# Editing a minibinder against a Cyclin-D1-binding protein 1-like target

A cysteine sat among leucines and isoleucines on the helical surface at the centre of our story. It belonged to a Cyclin-D1-binding protein 1-like C-terminal domain-containing protein from Pentapetalae.

The target: MKVAQSAIGVVSETVVVIKELTRAITGLLKQEKPEDSSNFVDTLEKLLKLCQEIGVQIDELGACLYPPQEFPAMKAALEKICSAIVRVQTEIESLTSSSEAVFQACNDLESSLKQMEATLGCCSAGDIEFIMQNVALSC

The starting 66-residue minibinder: MSKSKKFKKVAKRLMRQMAELLLEEAEDEDKKGKFQFAMEALKKAEDGDGDDEFGLALGLLGLLLL

In silico complex, binder last:
């Protein structure tokens, strides 16, 4: 079942992104003098909302794997995960310059998203790439 | 110090949300138990002024991610 295998890959790479994000944020919070600016609080608030959205879409993706499979709903979940990950990269970059592991995990997830998109076969090639370009430009 | 209190509340909620996602995908029962403990400590810290519980949860999450 290729769709289920691709979805497992997306979930696995998403977990890696969350793991690296947790590591980065934990490191920032352990510093005795984190930035006390309103931008730092606002960025953490944005990251919270993004993590909540990712959780919702991972749950939706998992639910869509059971028959009858709903390919449009799976595609929608992939697009929302993709959009959220692009924004996570933007937000973590604004907090710290040392977030290479988060960026690498996001890149690996983007590759898994492209592979699942191709496996679904019901969408035009490059929809994920289009989202990545357009979300980044609007930032 | 309303910004300091908002910062702590947002940080606790973010850490709990991330821990919850990691708990759902934990690979074994030992890791699940440790993530569950960290998540419960974060929930208690969110409900009150549990700075000690927050510090414990941060330390535990740091170790789990090694």
């Amino acid at each position: 079942m290729k769709v289920a295998q691709s979805a497992i890959g997306v979930v696995s790479e998403t977990v890696v992104v969350i793991k690296e994000l947790t590591r980065a944020i934990t490191g920032l919070l352990k510093q005795e003098k984190p930035e006390d600016s309103s931008n730092f609080v606002d960025t953490l608030e944005k990251l919270l909302k993004l993590c909540q959205e990712i959780g919702v879409q991972i749950d939706e993706l998992g639910a869509c794997l059971y028959p009858p499979q709903e390919f449009p709903a799976m595609k929608a979940a992939l697009e929302k995960i993709c959009s959220a990950i692009v924004r996570v990269q933007t937000e973590i970059e604004s907090l710290t310059s040392s977030s290479e592991a988060v960026f690498q995990a996001c890149n690996d997830l983007e590759s898994s998203l492209k592979q699942m998109e191709a496996t679904l076969g019901c969408c035009s090639a490059g929809d994920i790439e289009f989202i990545m370009q357009n979300v980044a430009l609007s930032c | 110090m309303s910004k300091s209190k908002k910062f702590k509340k947002v940080a606790k909620r973010l850490m709990r949300q991330m821990a919850e996602l990691l708990l759902e995908e934990a690979e074994d029962e030992d890791k699940k138990g440790k993530f569950q403990f960290a998540m419960e400590a974060l929930k208690k810290a969110e409900d009150g002024d549990g700075d000690d519980e927050f510090g414990l949860a941060l330390g535990l999450l740091g170790l789990l991610l090694l």

Every structure and effect you will meet was computed, not measured.

The binder's first helix ran past target Leu29, Ile25, Ile18 and that cysteine, Cys51, while its third helix lay along target Thr22 and Thr26. Each candidate edited the best design so far, and only improvements were carried forward.

## Leucine 58 to isoleucine

So, the Ile58 candidate versus the starting design: they were predicted to bind about the same. Both side chains touched target Thr26 and Leu29, and isoleucine also reached Lys30. Either hydrophobic shape apparently fitted, and leucine stayed.

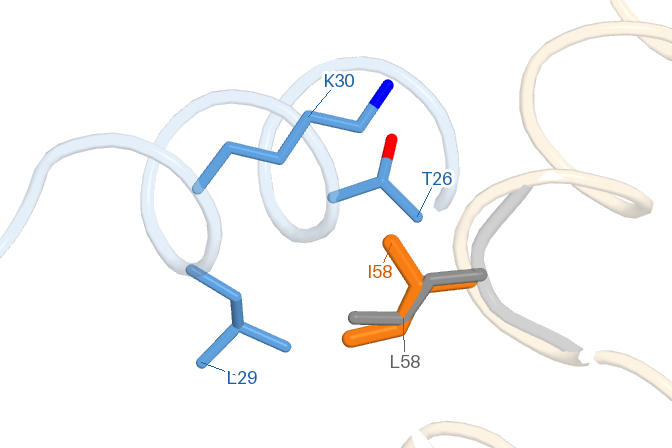
Leucine 58 to isoleucine, with the old side chain gray, the new one orange, and target Thr26, Leu29 and Lys30 blue. These views use one predicted model apiece and draw its polar contacts as dashes; the text follows the consensus of the predictions, so the two can differ.

## Leucine 22 to isoleucine and glutamate 25 to threonine

The predicted effect of these first-helix edits was neutral. Ile22 still met target Ile18 and Lys19, while the shorter Thr25 kept Val15 but lost Val11, suggesting that contact was dispensable.

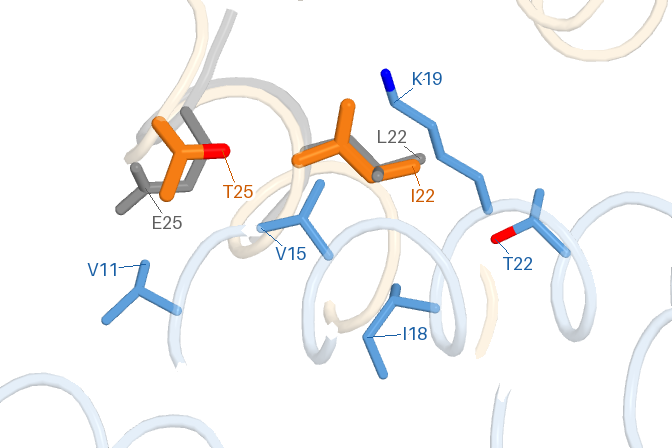
Leucine 22 to isoleucine and glutamate 25 to threonine, near target Val11, Val15, Ile18 and Lys19.

## Leucine 14 to glutamine

Swapping in Gln14 gave a far weaker predicted binder. Leucine had nestled against target Ile25, Leu47 and Leu48, and the candidate could not be placed reliably. Burying an amide among those greasy side chains was probably costly.

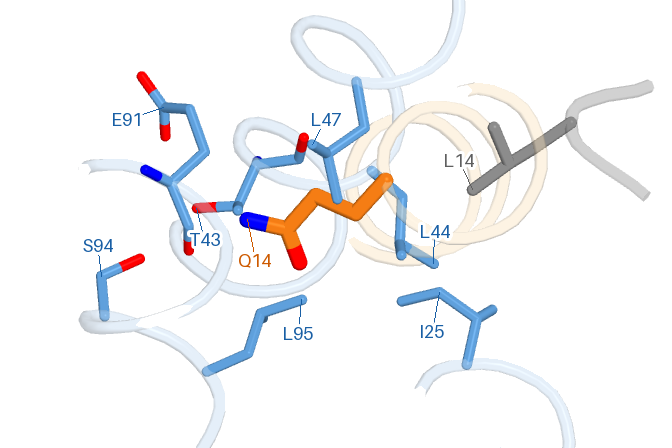
Leucine 14 to glutamine, overlaid on the earlier pose near target Ile25, Leu44 and Leu47.

## Leucine 21 to serine and glycine 59 to alanine

With Ser21 and Ala59, the modelled complex seemed far more loosely bound, its arrangement uncertain. Leu21 had covered target Ile18 and Cys51, whereas Gly59 only grazed Lys30. Lost hydrophobic cover was a plausible cause, though neither edit was tested alone.

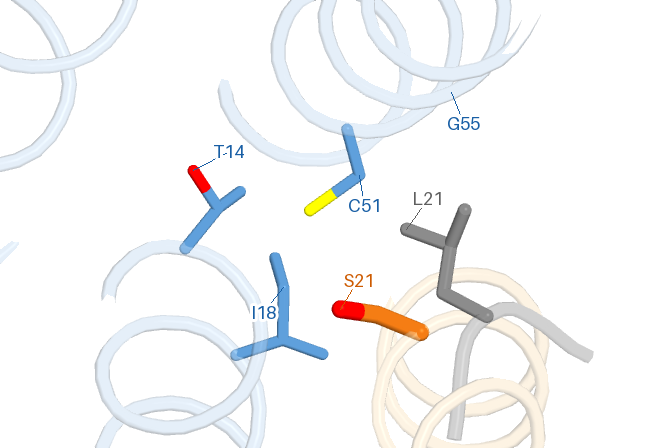
Leucine 21 to serine, overlaid on the earlier pose near target Ile18 and Cys51.

## Alanine 19 to threonine

The Thr19 candidate was predicted to associate more readily, and became the best design so far. Neither residue at this first-helix position consistently touched the target. Binder Leu22 gained contact with target Thr22, but the contacts offered no direct explanation.

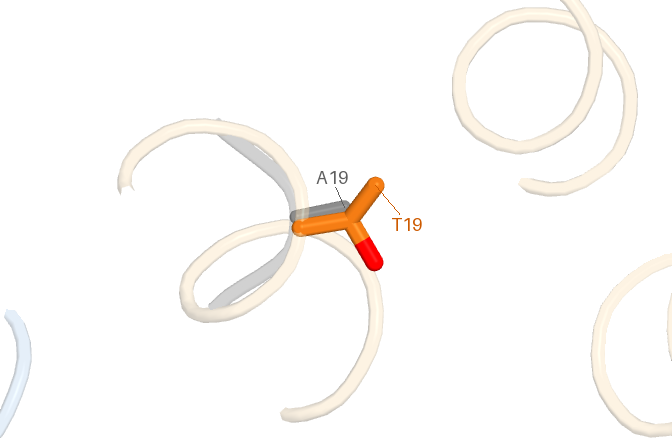
Alanine 19 to threonine, with no target residue close enough to draw.

## Leucine 21 to arginine

Against that new best, the Arg21 candidate was predicted to bind far more weakly. Leucine had rested on target Ile18, and with arginine no dependable pose emerged. A long, charged side chain presumably suited this nonpolar spot poorly.

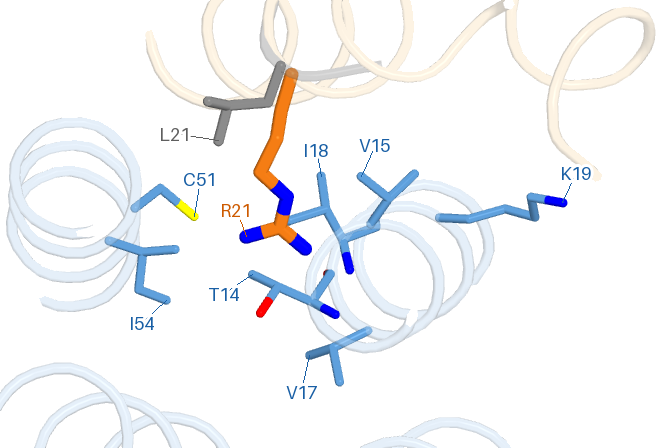
Leucine 21 to arginine, overlaid on the earlier pose near target Val15, Ile18 and Cys51.

## Glutamate 24 to lysine and leucine 64 to alanine

The computed effect of this pair was favorable for binding, and both were kept. Glu24 had faced another negative charge, target Asp59, with which lysine formed a salt bridge. Position 64 made no lasting contact either way. Turning repulsion into attraction was the likelier explanation, but was not isolated.

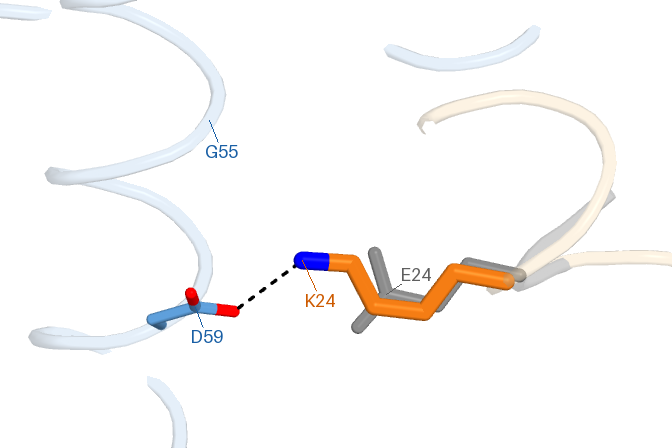
Glutamate 24 to lysine, near target Gly55 and Asp59.

## Leucine 65 to tyrosine and leucine 66 to tyrosine

Putting in both tyrosines left a much weaker predicted binder, without a trustworthy placement. Leu65 had lain against target Lys19, Thr22 and Arg23, with a backbone hydrogen bond to Arg23, which Leu66 merely brushed. Perhaps one or both rings were too bulky.

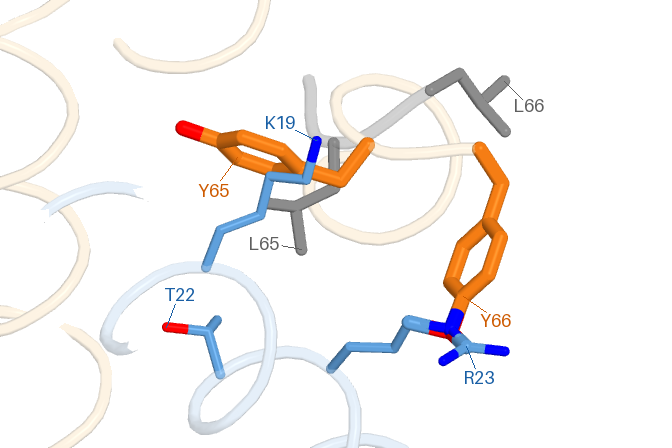
Leucines 65 and 66 to tyrosine, near target Lys19, Thr22 and Arg23.

## Phenylalanine 7 to tyrosine and leucine 58 to asparagine

With Tyr7 and Asn58, the predicted complex looked far looser and its geometry was unresolved. Phe7 had sat among target Leu29, Pro34, Phe40, Val41 and Leu44, and Leu58 against Thr26, Leu29 and Lys30. Both edits added polarity around target Leu29, so either could have hurt.

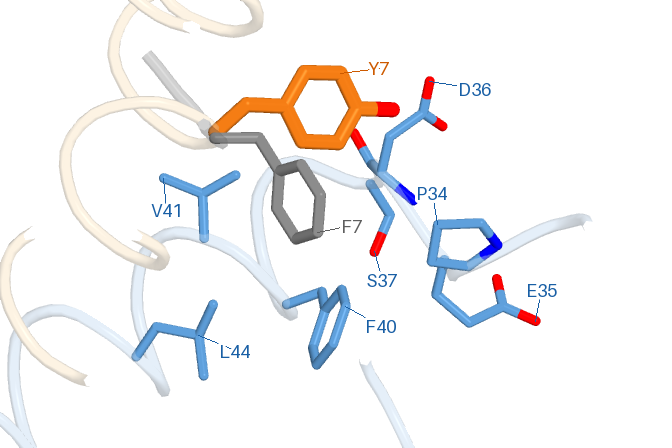
Phenylalanine 7 to tyrosine, overlaid on the earlier pose near target Pro34, Phe40, Val41 and Leu44.

## Arginine 13 to valine and glutamate 25 to aspartate

This candidate was expected to associate less readily than the best design so far. Val13 retained target Leu48 and Asp25 retained Val15, but binder Leu14 lost target Ile25. One or both edits may have disturbed the first helix, since both new residues favor helices less.

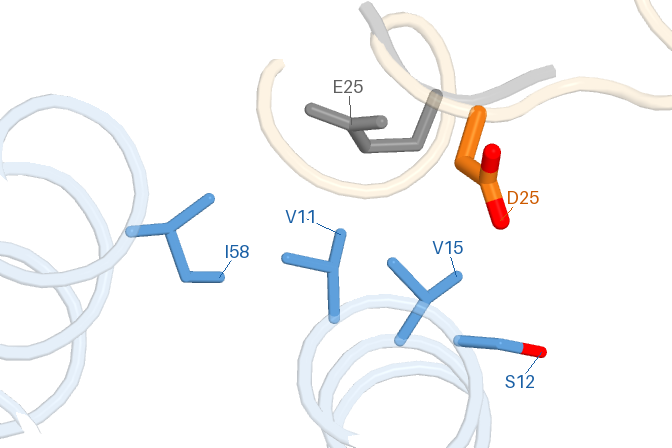
Glutamate 25 to aspartate, near target Val11 and Val15.

## Phenylalanine 7 to threonine and leucine 65 to glutamine

So, Thr7 and Gln65 versus the best design so far: predicted binding was far weaker. Thr7 kept target Phe40 and Val41 but lost Leu29, Pro34 and Leu44. Gln65 lost target Lys19 and the backbone bond to Arg23, and binder Lys31 approached the like-charged Lys19. New hydrogen bonds from binder Thr7 and Ser4 to target Asp36 evidently could not compensate.

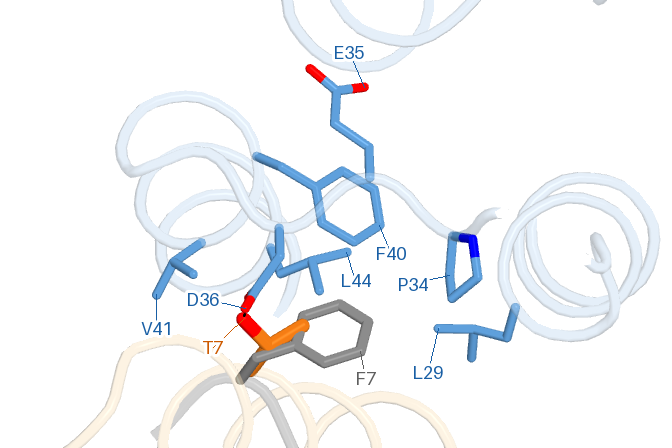
Phenylalanine 7 to threonine, near target Leu29, Asp36, Phe40 and Val41.

## Lysine 3 to histidine and methionine 18 to tryptophan

The predicted effect here was strongly unfavorable, leaving no clear binding mode. Lys3 had only skimmed the target, but Met18 had fitted among target Ile18, Leu21, Thr22, Ile25 and Cys51. Tryptophan may have overfilled that space, although histidine's part remained unknown.

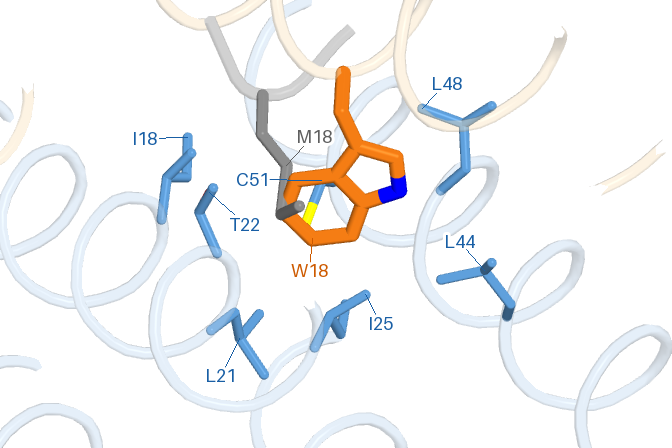
Methionine 18 to tryptophan, near target Ile18, Leu21, Ile25 and Cys51.

## Aspartate 30 to lysine and leucine 58 to lysine

Swapping in two lysines made the binder far weaker in prediction, with no settled pose. Asp30, in the second helix, had lacked a regular partner, while Leu58 had touched target Thr26, Leu29 and Lys30. Lys58 possibly traded packing for repulsion from the target's lysine, but the edits were not separated.

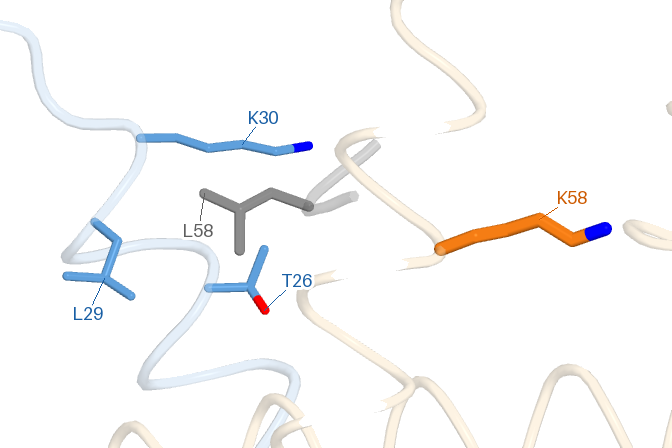
Leucine 58 to lysine, overlaid on the earlier pose near target Thr26, Leu29 and Lys30.

## Phenylalanine 54 to methionine

With Met54, the computed complex seemed much more loosely bound and had no reliable arrangement. This third-helix phenylalanine had touched only target Leu29, which hardly explained so large a loss. Its ring may also have braced the binder's fold.

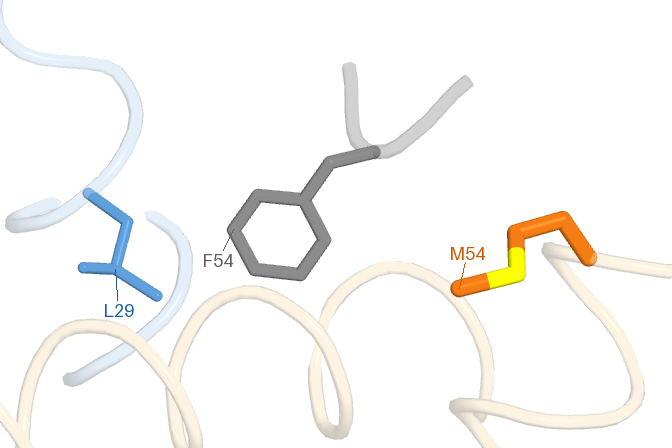
Phenylalanine 54 to methionine, overlaid on the earlier pose near target Leu29.

## Lysine 3 to glutamate and glycine 62 to glutamine

This candidate was predicted to associate more readily, and both edits went forward. Position 3 remained at the fringe. Where glycine had offered no steady contact, Gln62 leaned on target Thr26 and Lys30 and hydrogen-bonded to the latter. That reach plausibly helped, though Glu3 may have contributed.

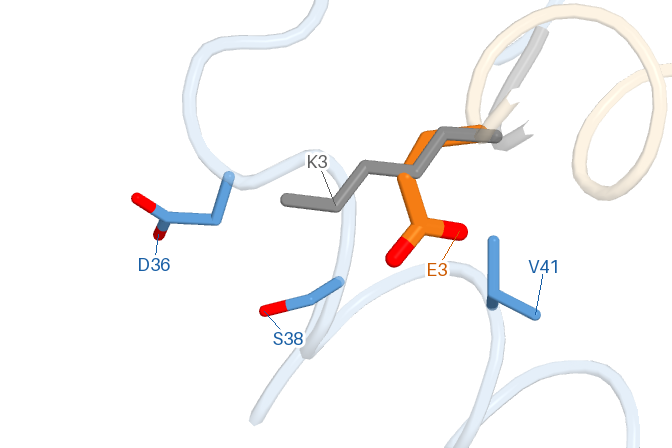
Lysine 3 to glutamate, near target Asp36, Ser38 and Val41.

## Methionine 18 to leucine and glycine 59 to asparagine

Compared with the best design so far, this pair was predicted to bind tighter, and was kept. Leu18 held target Ile18, Thr22 and Cys51 but gave up Leu21 and Ile25. Asn59 added a hydrogen bond to target Lys30 that glycine had lacked. Elsewhere, binder Phe7 gained target Ser37 and binder Met15 lost target Thr26. Neither edit could take sole credit.

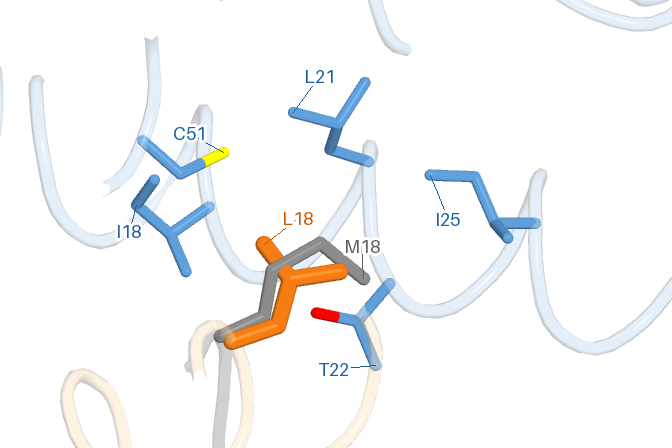
Methionine 18 to leucine, near target Ile18, Thr22 and Cys51.

## Leucine 65 to aspartate

The modelled effect of Asp65 was strongly unfavorable for binding. Leucine's contacts with target Lys19, Thr22 and Arg23 vanished, although binder Leu66 picked up the last two. Binder Leu18 and Leu61 also lost contacts, and binder Lys31 neared target Lys19. Despite their positive charges, these target side chains apparently favored packing along their carbon stems.

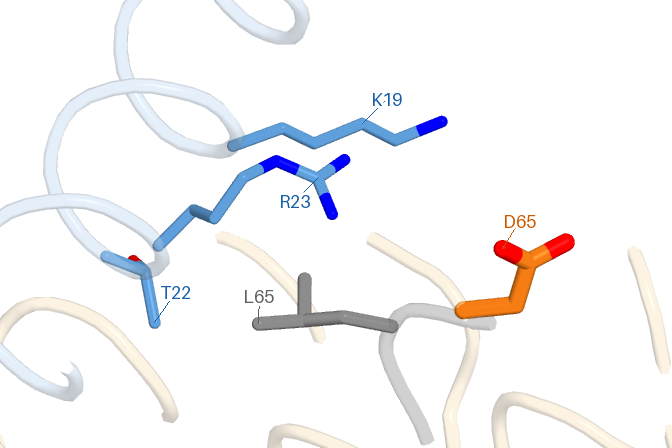
Leucine 65 to aspartate, near target Lys19, Thr22 and Arg23.

## The accumulated edits

The overall best design: MSESKKFKKVAKRLMRQLTELLLKEAEDEDKKGKFQFAMEALKKAEDGDGDDEFGLALNLLQLALL

It carried Glu3, Leu18, Thr19, Lys24, Asn59, Gln62 and Ala64, and was predicted to bind far better than the start, through a confidently modelled interface.

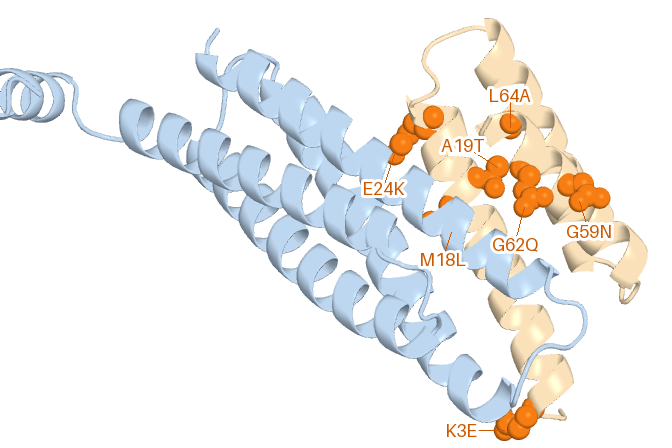
The final complex, with the target pale blue, the binder pale orange and changed side chains as orange spheres.

So what did this target want? The predictions favored a hydrophobic stripe on the binder's first helix, with phenylalanine at 7 and leucines at 14, 18 and 21. On the third helix, they favored phenylalanine at 54, leucine or isoleucine at 58, and leucine at 65. Around that core, paired edits pointed to a positive charge at 24 facing target Asp59, and amides at 59 and 62 reaching target Lys30.

The predictions argued against polar or charged residues at binder positions 14, 21 and 65, and against methionine at 54. Less certainly, because those edits came in pairs, they disfavored added polarity at 7 and 58 and large rings at 18 and 65.